How can a small protein grip a surface where aspartates and glutamates crowd around a few nonpolar side chains? That is the chemical problem posed by this largely helical site on a DUF86 domain-containing protein, since covering nonpolar groups is favorable but stripping water from charged ones is costly. Every structure and binding effect described here is predicted by computation, not measured.

Target sequence: MSNNRDLRDYLQDICDAIVDIRNFIKGMDQKAFSGDKKTVNAVIRSLEVIGEATKKIPPETRLMAPEVPWAEMAGMRDKLIHEYFGVDLDIVWETVQHDLTGLESEIKSLL

Starting minibinder, 71 residues: MSEETREMMIEAARYLMRERGVKFIVAWKAIQEKMRELSPAEAVLELLRQEPVDDEEKRRIMEEAERLKNQ

Below, residues numbered 67 or higher belong to the target, and those with lower numbers to the binder. The starting design is the first running best.

## Step 1

Problem. On binder helix 2, Ile25 lies against the target's Glu72, Lys79 and Leu80, with its backbone hydrogen-bonded to Asp99, while Trp28 rests on Ile91. What follows from arginine in place of Ile25 and leucine in place of Trp28?

Solution. Predicted affinity decreases sharply, and both replacements are dropped. No reliable bound structure emerges. Arginine might seem suited to an acidic site, but putting charge beside Leu80 while shrinking the cover over Ile91 probably costs nonpolar packing.

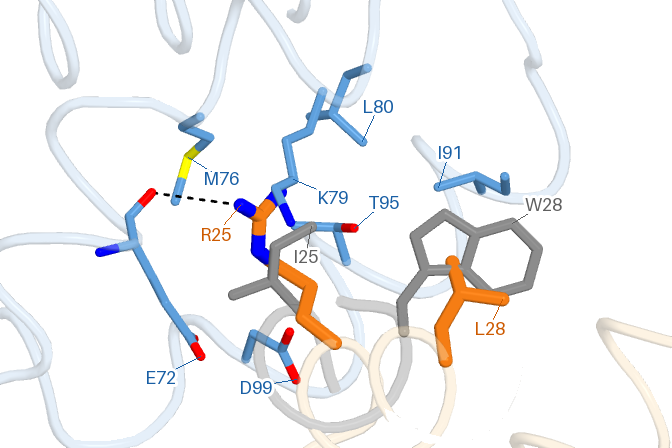
Arginine in place of Ile25 and leucine in place of Trp28 near Leu80 and Ile91, with old side chains gray, new ones orange and target residues blue. These views use one predicted model apiece and draw its polar contacts as dashes; the text counts only contacts that most of the models share.

## Step 2

Problem. Arg14, on helix 1, forms a salt bridge with Glu94. Phe24, on helix 2, contacts Ile91 and Glu94, and its backbone bonds to Asp99. How do tyrosine in place of Arg14 and glutamine in place of Phe24 fare?

Solution. The pair is predicted to be strongly deleterious and is discarded. The binder cannot be placed with confidence; the lost charge pair, the lost ring at position 24 or both may be responsible.

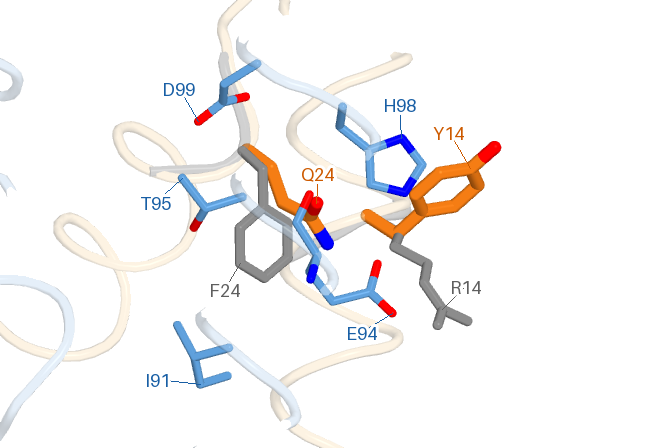
Tyrosine in place of Arg14 and glutamine in place of Phe24, overlaid on the earlier pose near Ile91 and Glu94.

## Step 3

Problem. The loop residue Lys23 touches Pro69 and Asp99, hydrogen-bonding to the latter's backbone, while Gln32 on helix 2 grazes His82. What is the effect of isoleucine in place of Lys23 and leucine in place of Gln32?

Solution. They are predicted to impair binding, so the starting design stays. Isoleucine's side chain cannot hydrogen-bond, which may matter, but the modelled arrangement is too uncertain to tell.

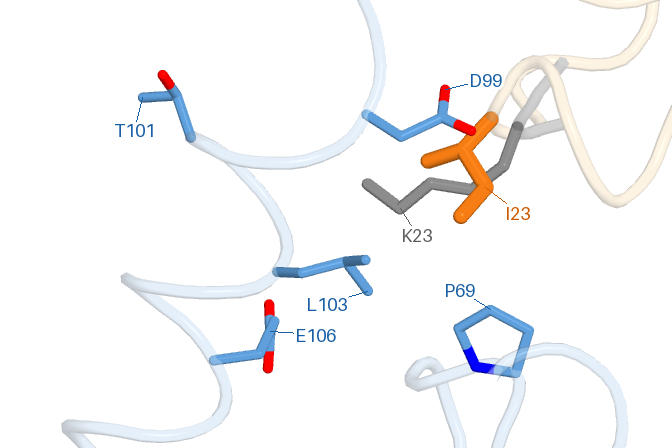
Isoleucine in place of Lys23, near Pro69 and Asp99.

## Step 4

Problem. Arg6, on helix 1, lies against Asp88 and Asp90 and forms a salt bridge with Asp88. Lys29, on helix 2, pairs with Glu72. What happens with lysine in place of Arg6 and asparagine in place of Lys29?

Solution. Predicted affinity increases, and both replacements enter the running best. Lys6 bridges both aspartates, Asn29 touches Glu72 without a salt bridge, and Ile10 loses contact with Asp90. The double charge pairing may outweigh those losses, though neither replacement is tested alone.

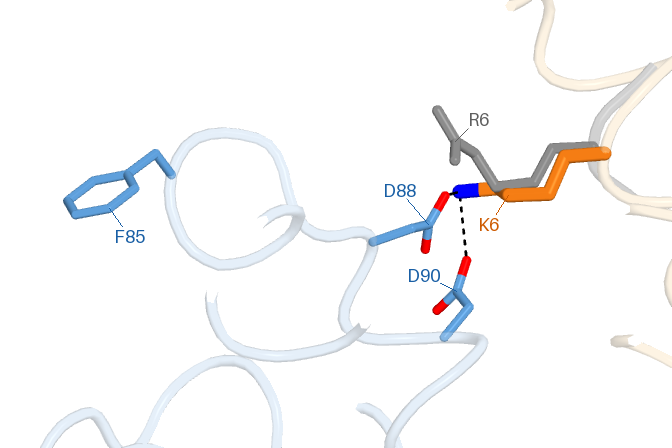
Lysine in place of Arg6, near Asp88 and Asp90.

## Step 5

Problem. In the running best, Lys23 touches Pro69 and Asp99 and now bonds to the backbone of Thr101. Val26, on helix 2, meets Pro69 and Glu72. How do tyrosine in place of Lys23 and threonine in place of Val26 compare?

Solution. This variant is predicted to stabilize the complex and becomes the running best. Tyr23 spreads across Pro69, Asp99, Gly102 and Leu103, hydrogen-bonding to the backbones of the last two, while Thr26 only brushes Pro69 and Glu72. A broad ring with a polar tip plausibly suits this mix of nonpolar surface and exposed backbone, although threonine's share is unknown.

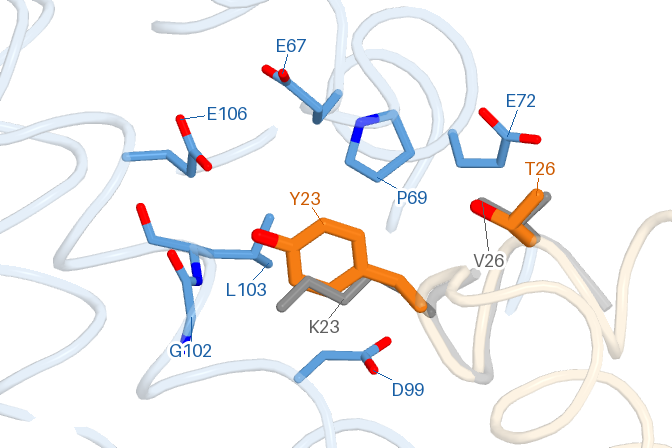
Tyrosine in place of Lys23 and threonine in place of Val26, near Pro69, Glu72 and Leu103.

## Step 6

Problem. Tyr23 spans that patch, while Phe24 now rests on Glu94, Thr95 and His98. What comes of leucine in place of Tyr23 and lysine in place of Phe24?

Solution. The result is far inferior by the score, so both rings stay. No dependable complex is modelled. Losing two aromatic surfaces probably costs more than an added positive charge can repay.

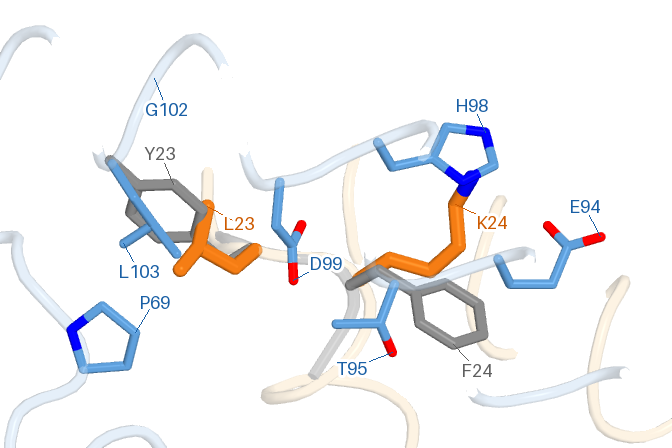
Leucine in place of Tyr23 and lysine in place of Phe24, overlaid on the earlier pose near Pro69 and Glu94.

## Step 7

Problem. Lys6 bridges Asp88 and Asp90, and Met17, further along helix 1, leans on His98. What do arginine in place of Lys6 and glycine in place of Met17 do?

Solution. They are predicted to destabilize the complex greatly and are not kept. Arg6 pairs only with Asp90, Gly17 has no lasting contact, and Phe24 shifts from His98 to Ile91. Besides the lost salt bridge, glycine may hurt by uncovering His98 and loosening the helix.

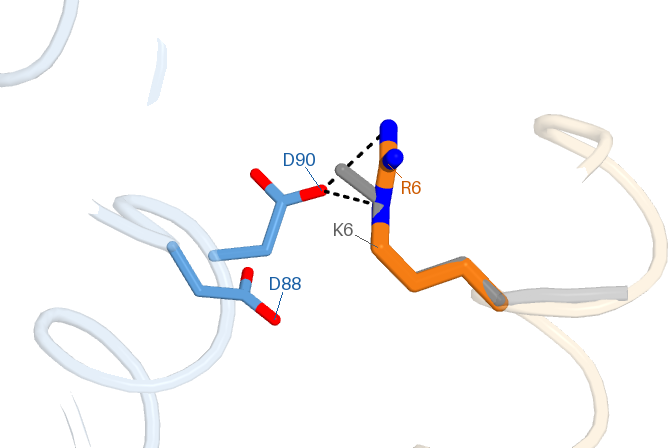
Arginine in place of Lys6, near Asp88 and Asp90.

## Step 8

Problem. Lys6 holds its two aspartates, and Tyr23 reaches from Pro69 to Leu103. What if arginine in place of Lys6 comes with glycine in place of Tyr23?

Solution. A large decrease in predicted affinity leaves the running best unchanged. Arg6 keeps both salt bridges this time, but Gly23 scarcely reaches Asp99, Phe24 leaves His98, and Asn29 leaves Glu72. The missing tyrosine is therefore the likelier cause.

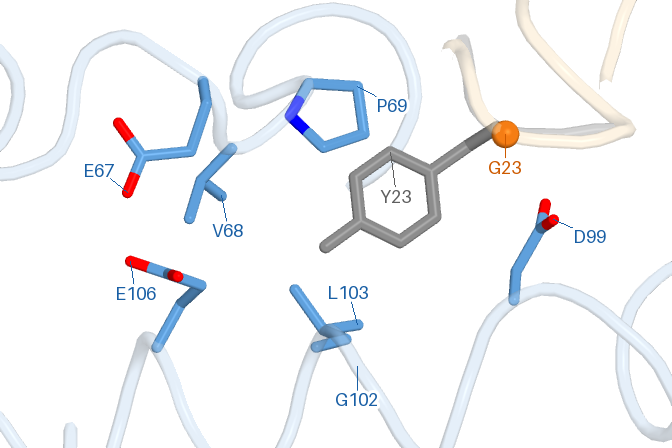
Glycine in place of Tyr23, near Pro69, Asp99 and Leu103.

## Step 9

Problem. Ile10, on helix 1, sits against Ile91 and Glu94, and Tyr23 bonds to the backbones of Gly102 and Leu103. How do threonine in place of Ile10 and phenylalanine in place of Tyr23 fare?

Solution. The combination is predicted to be deleterious and is set aside. Thr10 loses Ile91, while Phe23 keeps the ring's packing without the hydrogen bonds. This step alone cannot separate the two losses.

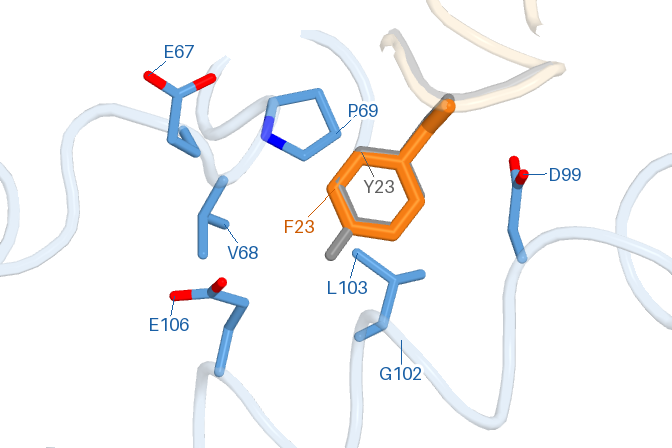
Phenylalanine in place of Tyr23, near Gly102 and Leu103.

## Step 10

Problem. Lys6 pairs with Asp88 and Asp90, and Ile25 contacts Glu72 and Leu80. What follows from leucine in place of Lys6 and tryptophan in place of Ile25?

Solution. The change is predicted to be roughly neutral and is not adopted. Leu6 touches Val87 and Asp90 without salt bridges. Trp25 keeps isoleucine's contacts, adds Met76, Lys79, Ile91 and Thr95, and bonds to the backbone of Glu72. Extra packing may offset the lost charge pairs.

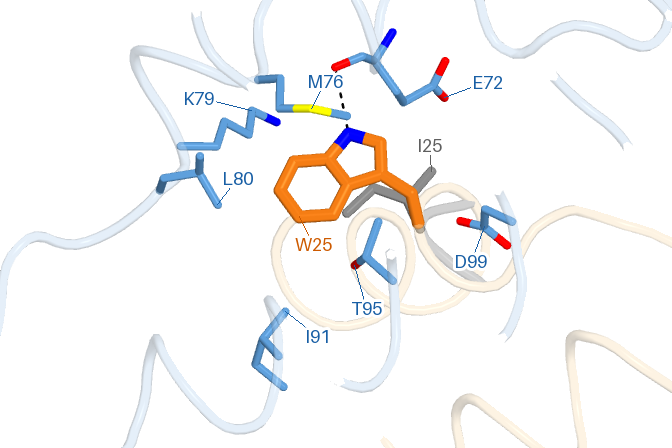
Tryptophan in place of Ile25, near Glu72, Met76 and Leu80.

## Step 11

Problem. Phe24 covers Glu94, Thr95 and His98, Ile25 meets Glu72 and Leu80, and both backbones bond to Asp99. What is the effect of arginine in place of Phe24 and aspartate in place of Ile25?

Solution. These replacements are predicted to impair binding severely, and neither is retained. The binder's position becomes uncertain. Burying two charges is probably costly, and aspartate may also be repelled by Glu72 and Asp99.

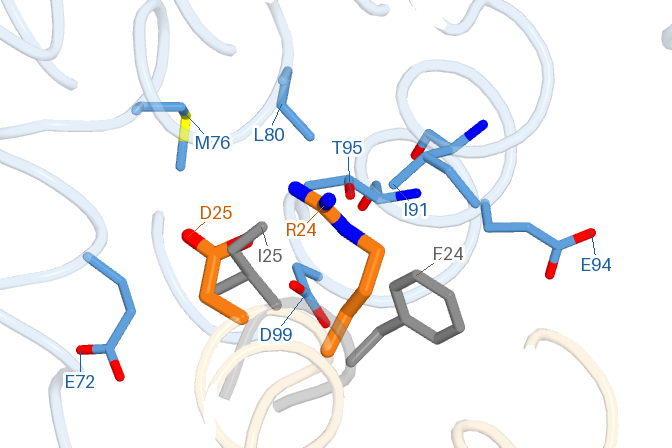
Arginine in place of Phe24 and aspartate in place of Ile25, overlaid on the earlier pose near Leu80 and Asp99.

## Step 12

Problem. Tyr23 hydrogen-bonds to Gly102 and Leu103, while Thr26 skims Pro69 and Glu72. What happens with phenylalanine in place of Tyr23 and valine in place of Thr26?

Solution. Predicted affinity is about the same, and the running best stands. Phe23 preserves the ring contacts, and Val26 settles against Pro69 and Glu72. Unless valine compensates, the hydroxyl seems dispensable, which points toward Thr10 as the liability in step 9.

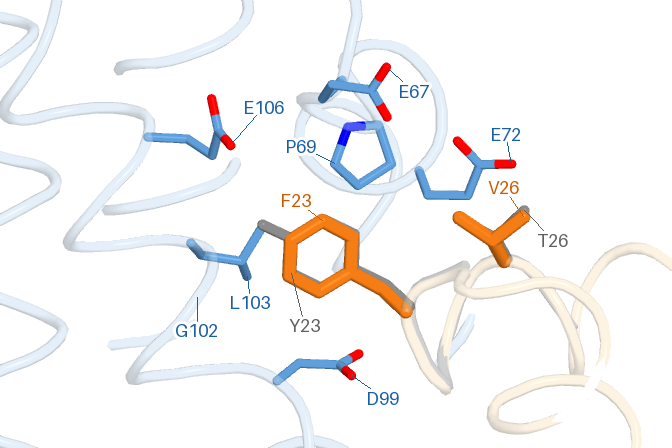
Phenylalanine in place of Tyr23 and valine in place of Thr26, near Pro69, Glu72 and Leu103.

## Step 13

Problem. Lys6 bridges Asp88 and Asp90, while Arg14 pairs with Glu94 and lies against His98. How do tyrosine in place of Lys6 and glutamine in place of Arg14 compare?

Solution. The variant is inferior by the score and is dropped. Tyr6 hardly reaches Asp88, and Gln14 offers Glu94 only a hydrogen bond. Helix 1 has lost its salt bridges to this acidic stretch, a likely explanation.

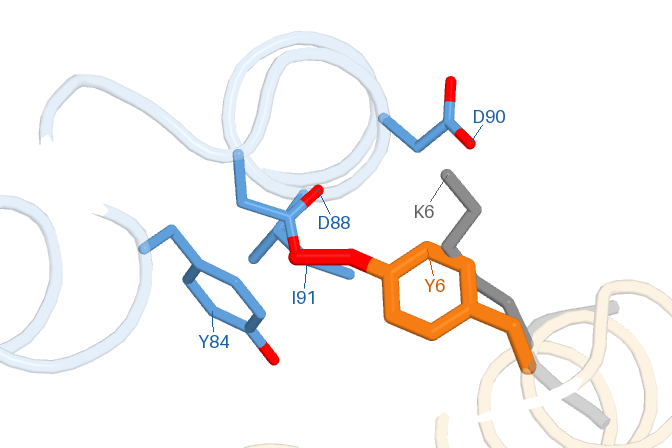
Tyrosine in place of Lys6, near Asp88 and Asp90.

## Step 14

Problem. Thr26 lightly touches Pro69 and Glu72, and the binder's Glu63, on helix 4, has no consistent target partner. What do valine in place of Thr26 and alanine in place of Glu63 do?

Solution. Together they are predicted to be about neutral, so neither is carried forward. Val26 fits closer to Pro69 and Glu72, Asn29 picks up Lys79, and Ala63 remains unengaged. As in step 12, valine and threonine appear nearly interchangeable here.

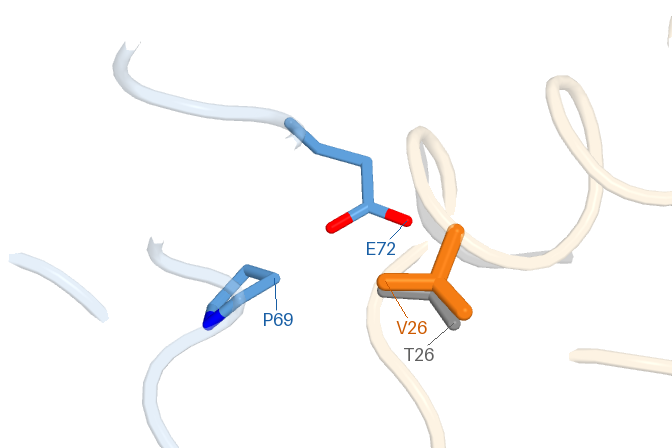
Valine in place of Thr26, near Pro69 and Glu72.

## Step 15

Problem. Tyr23 covers Pro69, Asp99, Gly102 and Leu103, and Thr26 grazes Pro69 and Glu72. What comes of serine in place of Tyr23 and histidine in place of Thr26?

Solution. Predicted affinity decreases, and the variant is discarded. Ser23 makes only glancing contact with Pro69 and Asp99. His26 hydrogen-bonds to Glu72 and Phe24 gains Ile91, apparently too little to make up for the tyrosine ring.

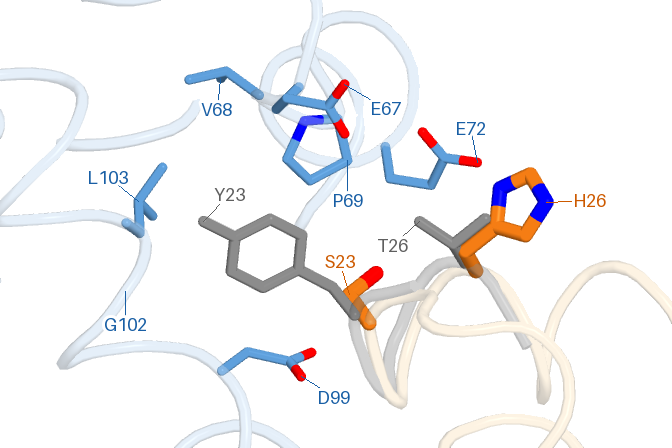
Serine in place of Tyr23 and histidine in place of Thr26, near Pro69, Glu72 and Asp99.

## Step 16

Problem. Tyr23 occupies the patch around Pro69 and Leu103, next to Phe24 on Glu94, Thr95 and His98. What follows from asparagine in place of Tyr23 and histidine in place of Phe24?

Solution. The pair is predicted to destabilize the complex greatly and is rejected. There is no trustworthy structure to inspect, but smaller, more polar side chains probably fill these surfaces poorly, even though histidine retains a ring.

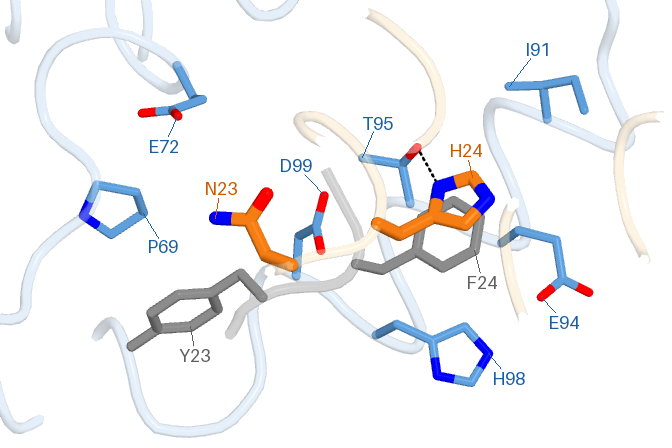
Asparagine in place of Tyr23 and histidine in place of Phe24, overlaid on the earlier pose near Pro69 and His98.

## Step 17

Problem. Arg14 pairs with Glu94 and contacts His98, while Asn29 touches Glu72. How do tyrosine in place of Arg14 and glutamine in place of Asn29 fare?

Solution. They are predicted to impair binding and are not kept. Tyr14 hydrogen-bonds to Glu94 and His98, and Gln29 adds Lys79, but Phe24 loses His98. The new neutral contacts may be worth less than the salt bridge, consistent with steps 2 and 13.

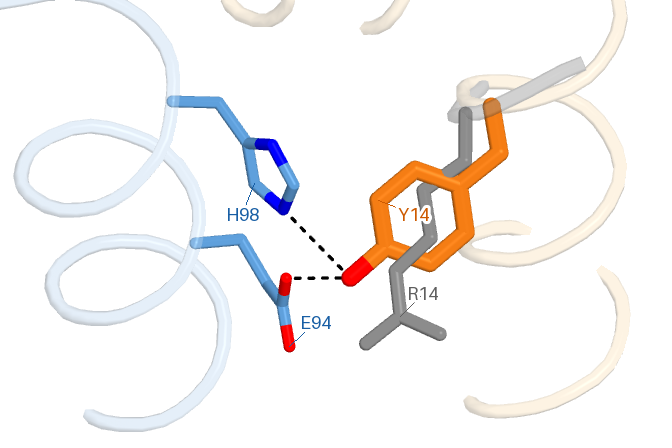
Tyrosine in place of Arg14, near Glu94 and His98.

## What the target favors

The overall best is the design from step 5, far superior to the start by the score and with a confidently modelled interface. It carries Lys6, Tyr23, Thr26 and Asn29.

Final sequence: MSEETKEMMIEAARYLMRERGVYFITAWNAIQEKMRELSPAEAVLELLRQEPVDDEEKRRIMEEAERLKNQ

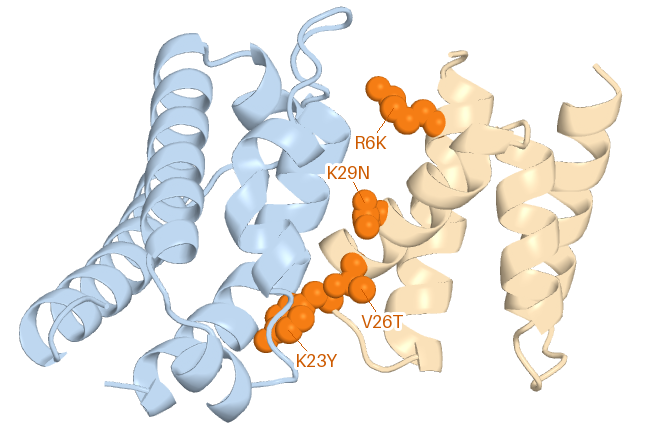
The final complex, with the target pale blue, the binder pale orange and side chains that differ from the start as orange spheres.

Because replacements always come in pairs, preferences at single positions are inferences. The predictions favor an aromatic ring at binder position 23, over the target's Pro69, Gly102 and Leu103, with the hydroxyl apparently optional. Beside it they favor nonpolar Phe24 and Ile25, whose backbones bond to Asp99, and Trp28 against Ile91. Position 25 may also have room for tryptophan, position 26 accepts threonine or valine, and position 29 need not be charged.

Along helix 1, the predictions favor positive charges that meet specific carboxylates: Lys6 with Asp88 and Asp90, and Arg14 with Glu94. Nonpolar Ile10 and Met17 complete that face against Ile91 and His98. They argue against small or nonaromatic residues at 23, charged or polar ones at 24, charge at 25, glycine at 17, and giving up salt bridges without substantial packing in return.